Client: The target is a bacterial DUF6265 domain-containing protein.

Target sequence: MLKSKVAVLGAGLALGSGAAMAAPAEFDWLAGHWCGGTEERRLDEVWLPEAGGALLGMSRTLSHGDMESFEYMRLVPAGKAAGLHVQPNGVAPTTFVIAGHGENWVVFENPQHDFPKRIEYRRDGTALKASISGPGDDGKILRIPFDYRRCGE

Starting minibinder: MSDDEDDRGELAGSRTEREGAIYYQAAEHLRERGATPEDRELIRAARRAMAKINRGQPVSAEDRERLRELARQKRYFEVLELLRRIGER

Here is the predicted structure of the unmutated complex.
């Protein structure tokens, strides 16, 4: 068969079918409002499901009701900008590439970032387990967990 | 809005940055062990220091190295003390 049936331009048929292009939003399990921490130091994180090629997220840490820090996040599942783009306290983004993912988990990595070098999310029902990690000064892995549940549950 | 009240909501470093992660972990350690009123005061002072650093107050290479050394040794009270001292400069 000549390349004329090539799905590239596929007369829009293969492309329009969207079977391959309509693959499930693989990170929509992340979407929701997630709560953790303690009464004295509350954490929450919000993710919008994939639309327009990205999931949008934000997180914040409150200390005795006052804003202590926040992050904006944009997860791009595929393409030239694929990765997790993190803006700590709204400043210039740091990008972590998608190093692996499965049905309810994802790992992001940036070997050039001082700390963390790795960000991980895993969902288990109403629980969302996040962590950041990287080598400490002694070469041992330092891991900081953030354990969330859906807010209001 | 009062004078010093305008500093409310000043941001500490984010946990996806080295110093922010160090502060976060040290503060959580003191809270998990049952923070005393003195511990909470120290955490607040260290948070104010982190806010100054986040606004651009420089931190010497020596102080950055010392903070990392203390955190590596899990000397979290001393991490917060050093942050407070940095913020007093």

Consultant: Every structure and binding verdict here comes from computation rather than measurement.

Client: What does L11H/R15F do?

Consultant: Binder L11, in helix 1, rests against target M67, F70 and N89. Loop residue R15 pairs with target E45, hydrogen-bonds to Y148 and touches I132 and F146. The prediction is about level, so the parent stays. Neither new residue holds a steady contact, and the binder shifts, losing hydrogen bonds from its A12 and S14. New contacts with target P116 and N89 may compensate.

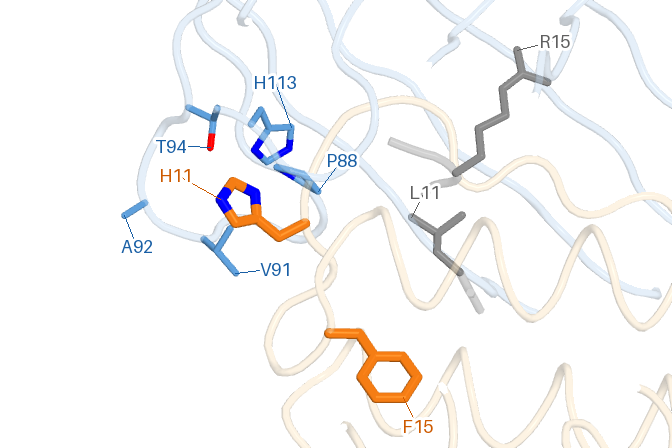
L11H/R15F near target P88, V91, A92 and H113, with the old binder overlaid on the new pose, old side chains gray, new ones orange and target residues blue. Only one of the repeated predictions is pictured each time, with dashes for its possible hydrogen bonds; the discussion ignores those that don't recur across predictions.

Client: And Y24V?

Consultant: Binder Y24, in helix 2, lies against target R41, I144 and F146. The design underperforms in silico and is dropped. No reliable binding pose emerges; valine is probably too short to cover the surface the ring reaches.

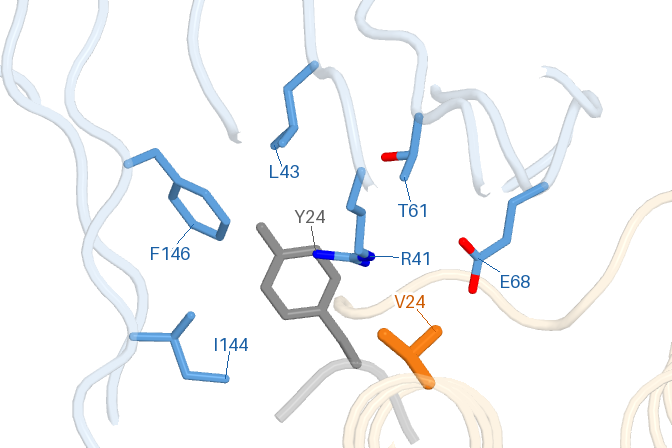
Y24V beside target R41, I144 and F146.

Client: What about L11N/E17V/R47I?

Consultant: Binder L11 meets target M67, F70 and N89, while E17 in helix 2 touches target P88. R47, in helix 3, hydrogen-bonds to the target's M67 backbone and contacts E68. The combination is computed to be unfavorable. Its placement is uncertain, and no single change can be blamed.

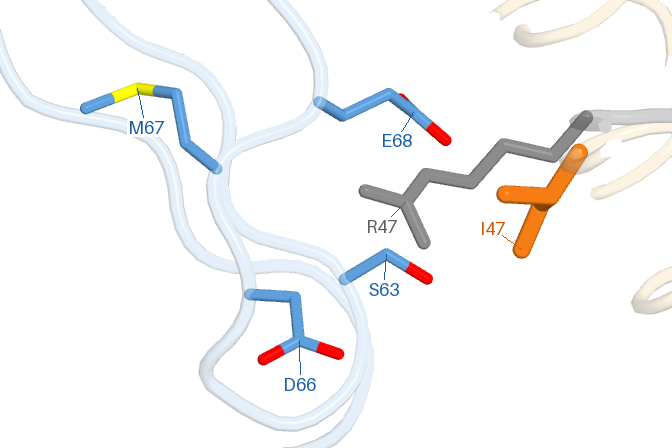
R47I overlaid on the parent's pose, near target S63, M67 and E68.

Client: How does T16F fare?

Consultant: Binder loop residue T16 hydrogen-bonds to target E71 and H113 and touches P116. The calculation gives a near tie, leaving the parent in place. Phenylalanine keeps the backbone bond to H113 and adds target V86, P88, I119 and I132 as neighbors. That nonpolar contact may be offset by losing the E71 hydrogen bonds and binder Y24's contact with target F146.

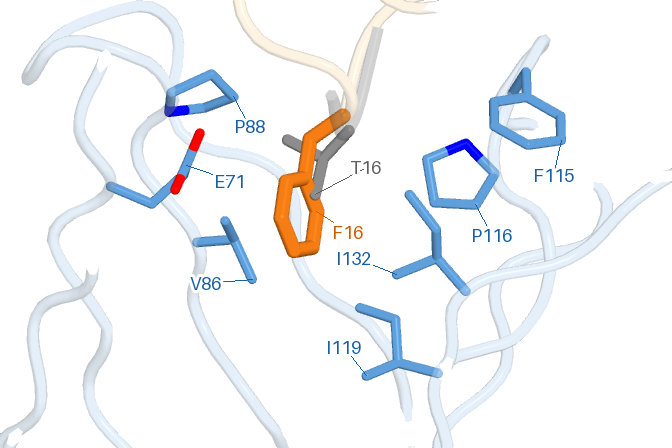
T16F among target E71, V86, P88, P116, I119 and I132.

Client: What happens with L11E?

Consultant: This replaces the leucine lying against target M67, F70 and N89. The design comes out ahead in the prediction and becomes the parent. E11 has no lasting partner. The binder shifts, giving up its A12 and S14 hydrogen bonds, while its R47 reaches target S63 and its E17 bonds to target H113, despite approaching the like-charged E71. The benefit may come from this repositioning, though L11H/R15F also shifts the pose without gaining.

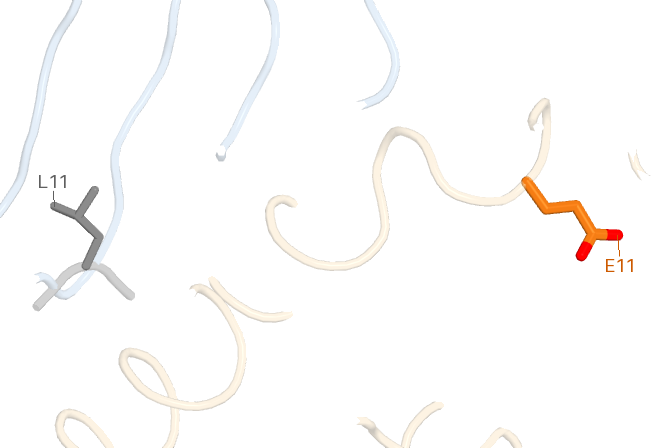
L11E with the old binder overlaid on the new pose and no target residue close enough to draw.

Client: And Y24H/K74R?

Consultant: Binder Y24 now leans on target I144, and loop residue K74 only grazes target D138. The modelled interaction gets much weaker, so neither change is kept. There is no dependable pose, and this pair alone cannot separate the two effects.

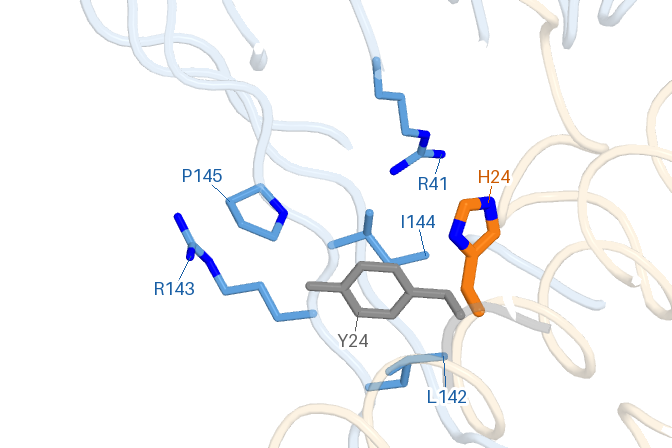
Y24H overlaid on the parent's pose, near target R41, L142 and I144.

Client: What does I22N do?

Consultant: Binder I22, in helix 2, just brushes target D137. The predicted result is essentially unchanged, and the parent stays. Asparagine hydrogen-bonds to D137 and the pose shifts. The new bond may only repay the cost of taking both polar groups from water.

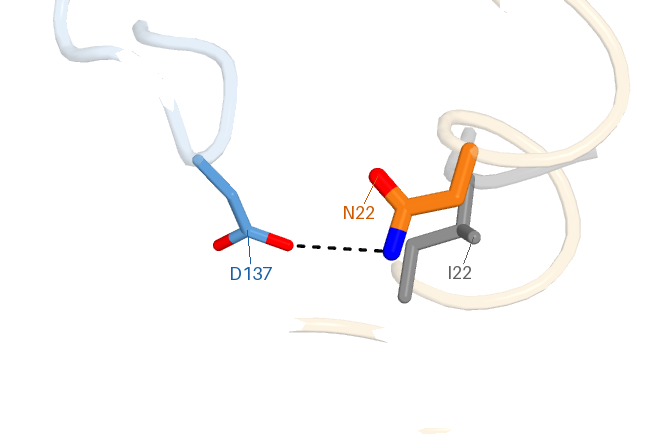
I22N beside target D137.

Client: How about E17I/Y24V/A71N?

Consultant: Binder E17 touches target P88 and bonds to H113, Y24 meets target I144, and A71 in helix 4 skims target D137. The design is strongly disfavored by the calculation, with no trustworthy pose. Isoleucine cannot make glutamate's side-chain hydrogen bonds and valine lacks tyrosine's reach, so several losses may combine.

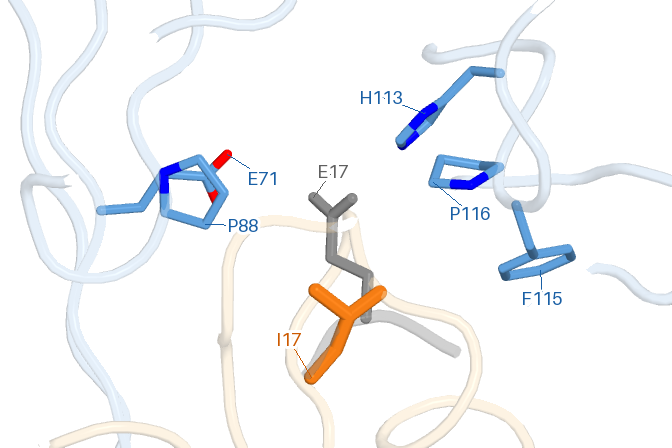
E17I near target E71, P88 and H113.

Client: And Y24H alone?

Consultant: Only the tyrosine against target I144 is replaced. The design comes out far behind in the prediction, its placement unresolved. Y24H is thus enough for a large loss without K74R. Histidine's smaller, more polar ring probably suits the nonpolar isoleucine poorly.

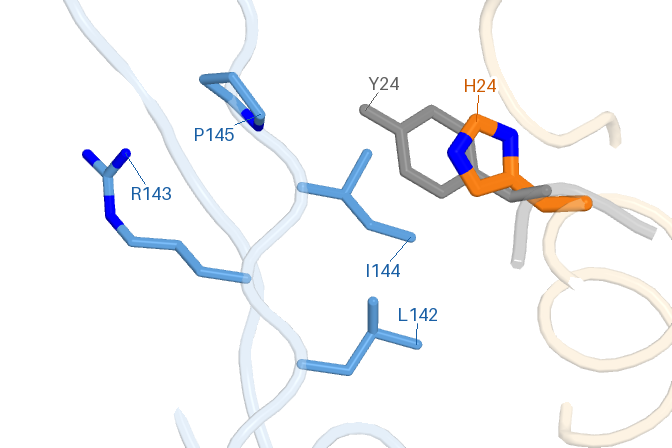
Y24H beside target L142, R143, I144 and P145.

Client: What about Y24V on this parent?

Consultant: The tyrosine's steady partner here is just target I144. The change is computed to be highly unfavorable, again without a settled pose. Taken with histidine, this suggests the position needs a large side chain with a broad nonpolar face.

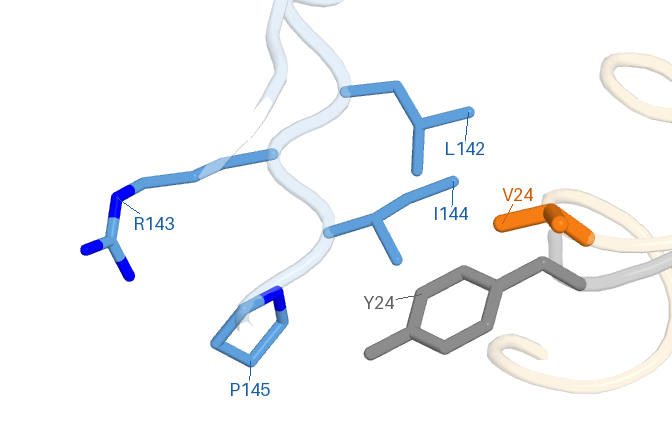
Y24V overlaid on the parent's pose, near target L142 and I144.

Client: How does S14R/N54F do?

Consultant: Binder loop residue S14 lightly touches target H113 and D114. N54, in helix 3, hydrogen-bonds to target N89 and the E68 backbone and contacts S69. The modelled interaction gets weaker, and the parent stands. R14 settles against H113 and D114, while F54 lies on E68 and S69 and bonds to N89 through its backbone. Losing asparagine's side-chain hydrogen bonding may outweigh the added contact, but neither change is isolated.

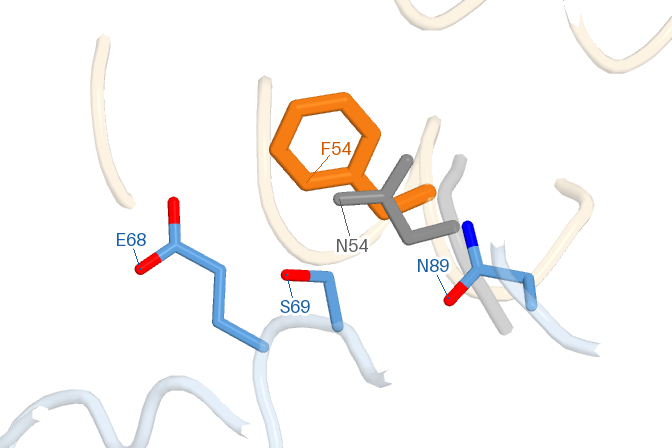
N54F beside target E68, S69 and N89.

Client: And R18T/R68V?

Consultant: Binder R18, in helix 2, forms salt bridges with target D114 and D137, bonds to the D114 backbone and lies against F115. R68, in helix 4, also pairs with D114. The design underperforms badly in silico and has no credible pose. Removing both positive charges probably leaves these acidic target loops without partners, although each arginine's share is unknown.

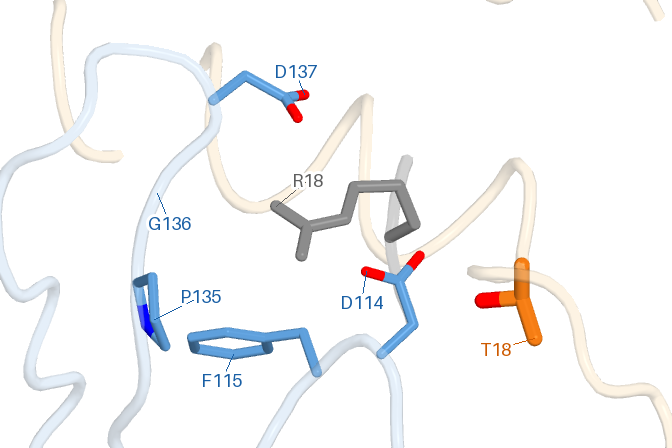
R18T overlaid on the parent's pose, near target D114, F115 and D137.

Client: What about T16S/R44E/K74R?

Consultant: All three make only glancing contact: binder T16 with target N89, R44 in helix 3 with target H64, and K74 with target D138. The design is favored by the calculation, and all three changes carry forward. S16 and E44 remain marginal, but R74 forms a salt bridge with D138, despite the target's positive K140 nearby. Binder E17 also gains contact with target P116. The salt bridge is a plausible explanation, though no design tests K74R alone.

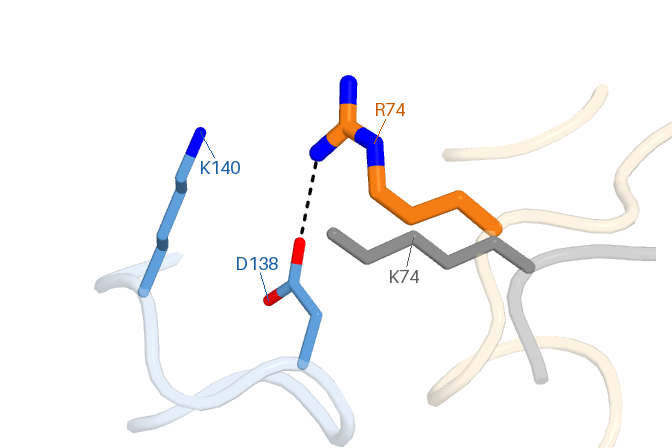
K74R beside target D138 and K140.

Client: What does R47Q do?

Consultant: Binder R47 rests against target S63 and E68. The modelled interaction gets stronger, making this the parent. Glutamine only brushes target R41, S63, H64 and E68. Binder E17 loses target P116, and binder R55 loses a hydrogen bond to the target's M67 backbone. These contacts do not explain the gain; reduced repulsion from target R41 is one possibility.

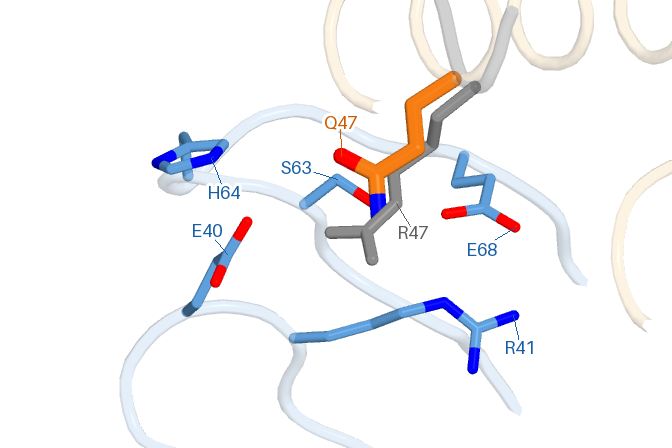
R47Q among target R41, S63, H64 and E68.

Client: And Y23L?

Consultant: Binder Y23, in helix 2, has no persistent target contact in this parent. The prediction hardly moves, so tyrosine stays. Leucine grazes target E68, and binder M50 gains contact with the same residue, apparently too little to matter.

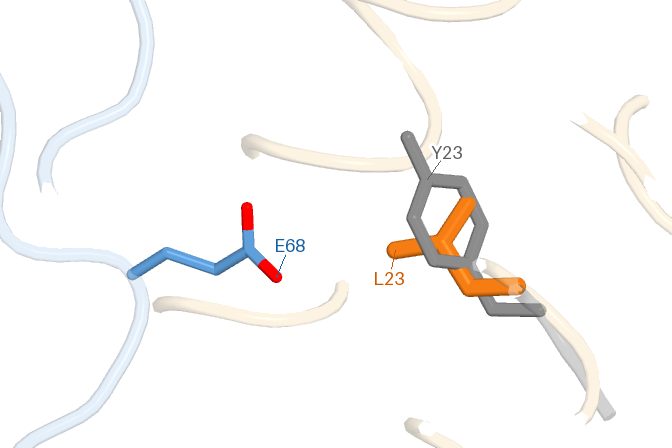
Y23L near target E68.

Client: How about E17L/E44N/A46F?

Consultant: Binder E17 contacts target P88 and bonds to H113. In helix 3, E44 skims target H64 and A46 has no regular partner. The design is heavily disfavored by the calculation and is dropped. Its pose is unreliable. Losing the H113 bond may contribute, as may fitting a bulky ring in place of alanine.

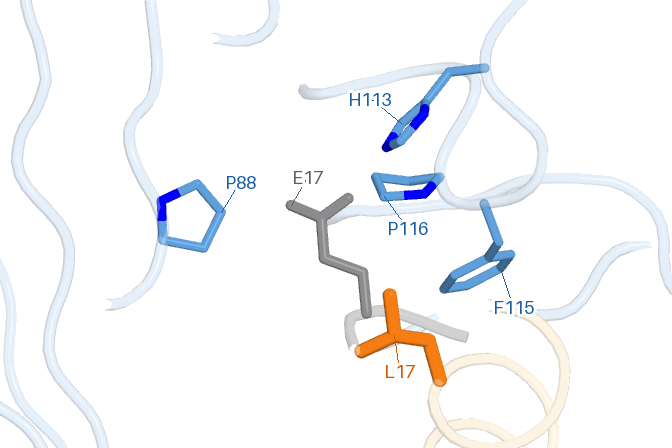
E17L near target P88, H113, F115 and P116.

Client: What happens with Y23L/F77R?

Consultant: Neither binder Y23 nor F77, in helix 5, consistently touches the target. The design outperforms the parent in silico, and both changes are kept. L23 again grazes target E68, while R77 finds no steady partner. Since Y23L alone is neutral, F77R appears to make the difference, by itself or together with leucine. The contacts do not show why.

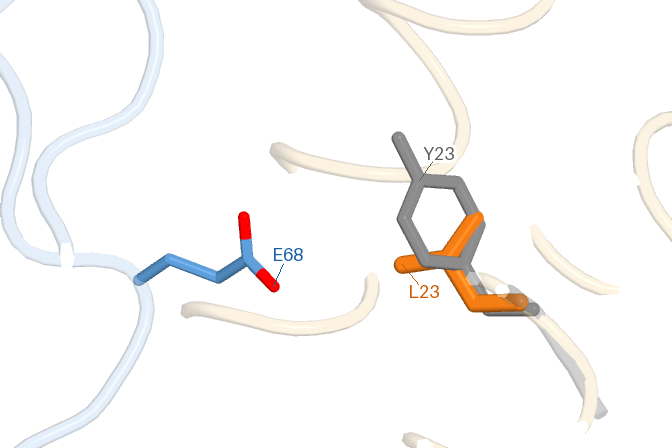
Y23L, from Y23L/F77R, near target E68.

Client: Which design is best overall?

Consultant: That one, carrying L11E/T16S/Y23L/R44E/R47Q/K74R/F77R. It comes out far ahead of the start in the prediction, with a confidently modelled interface.

Final sequence: MSDDEDDRGEEAGSRSEREGAILYQAAEHLRERGATPEDRELIEAAQRAMAKINRGQPVSAEDRERLRELARQRRYREVLELLRRIGER

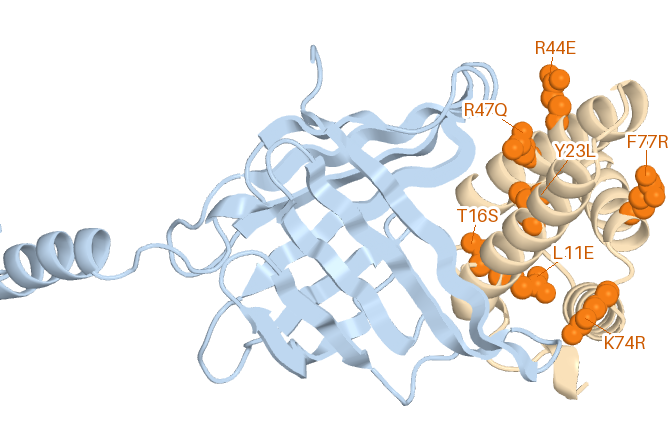
The final complex, with the target pale blue, the binder pale orange and side chains that differ from the start as orange spheres.

Client: What does this target want from a binder?

Consultant: The predictions favor positive side chains facing its acidic loops: binder R18 and R68 against target D114 and D137, and binder R74 against target D138. Along helix 2, they favor tyrosine at 24 against target I144, the preference best supported by single changes. Nearby, binder A21 and Q25 meet target F115 and L142, and binder E17 bonds to target H113.

On helix 3, they favor neutral polar side chains at 47 and 54: glutamine, which bonds to target H64 in the final model, and asparagine, which bonds to target N89 and the E68 backbone. Binder E11 and R77 are favored too, without steady contacts.

The predictions argue against valine or histidine at 24 and against removing R18 and R68 together. Nonpolar replacements for E17 or N54 also look risky, though that evidence comes only from combined changes. Simply adding contact, as T16F does, or a hydrogen bond, as I22N does, brings no predicted gain.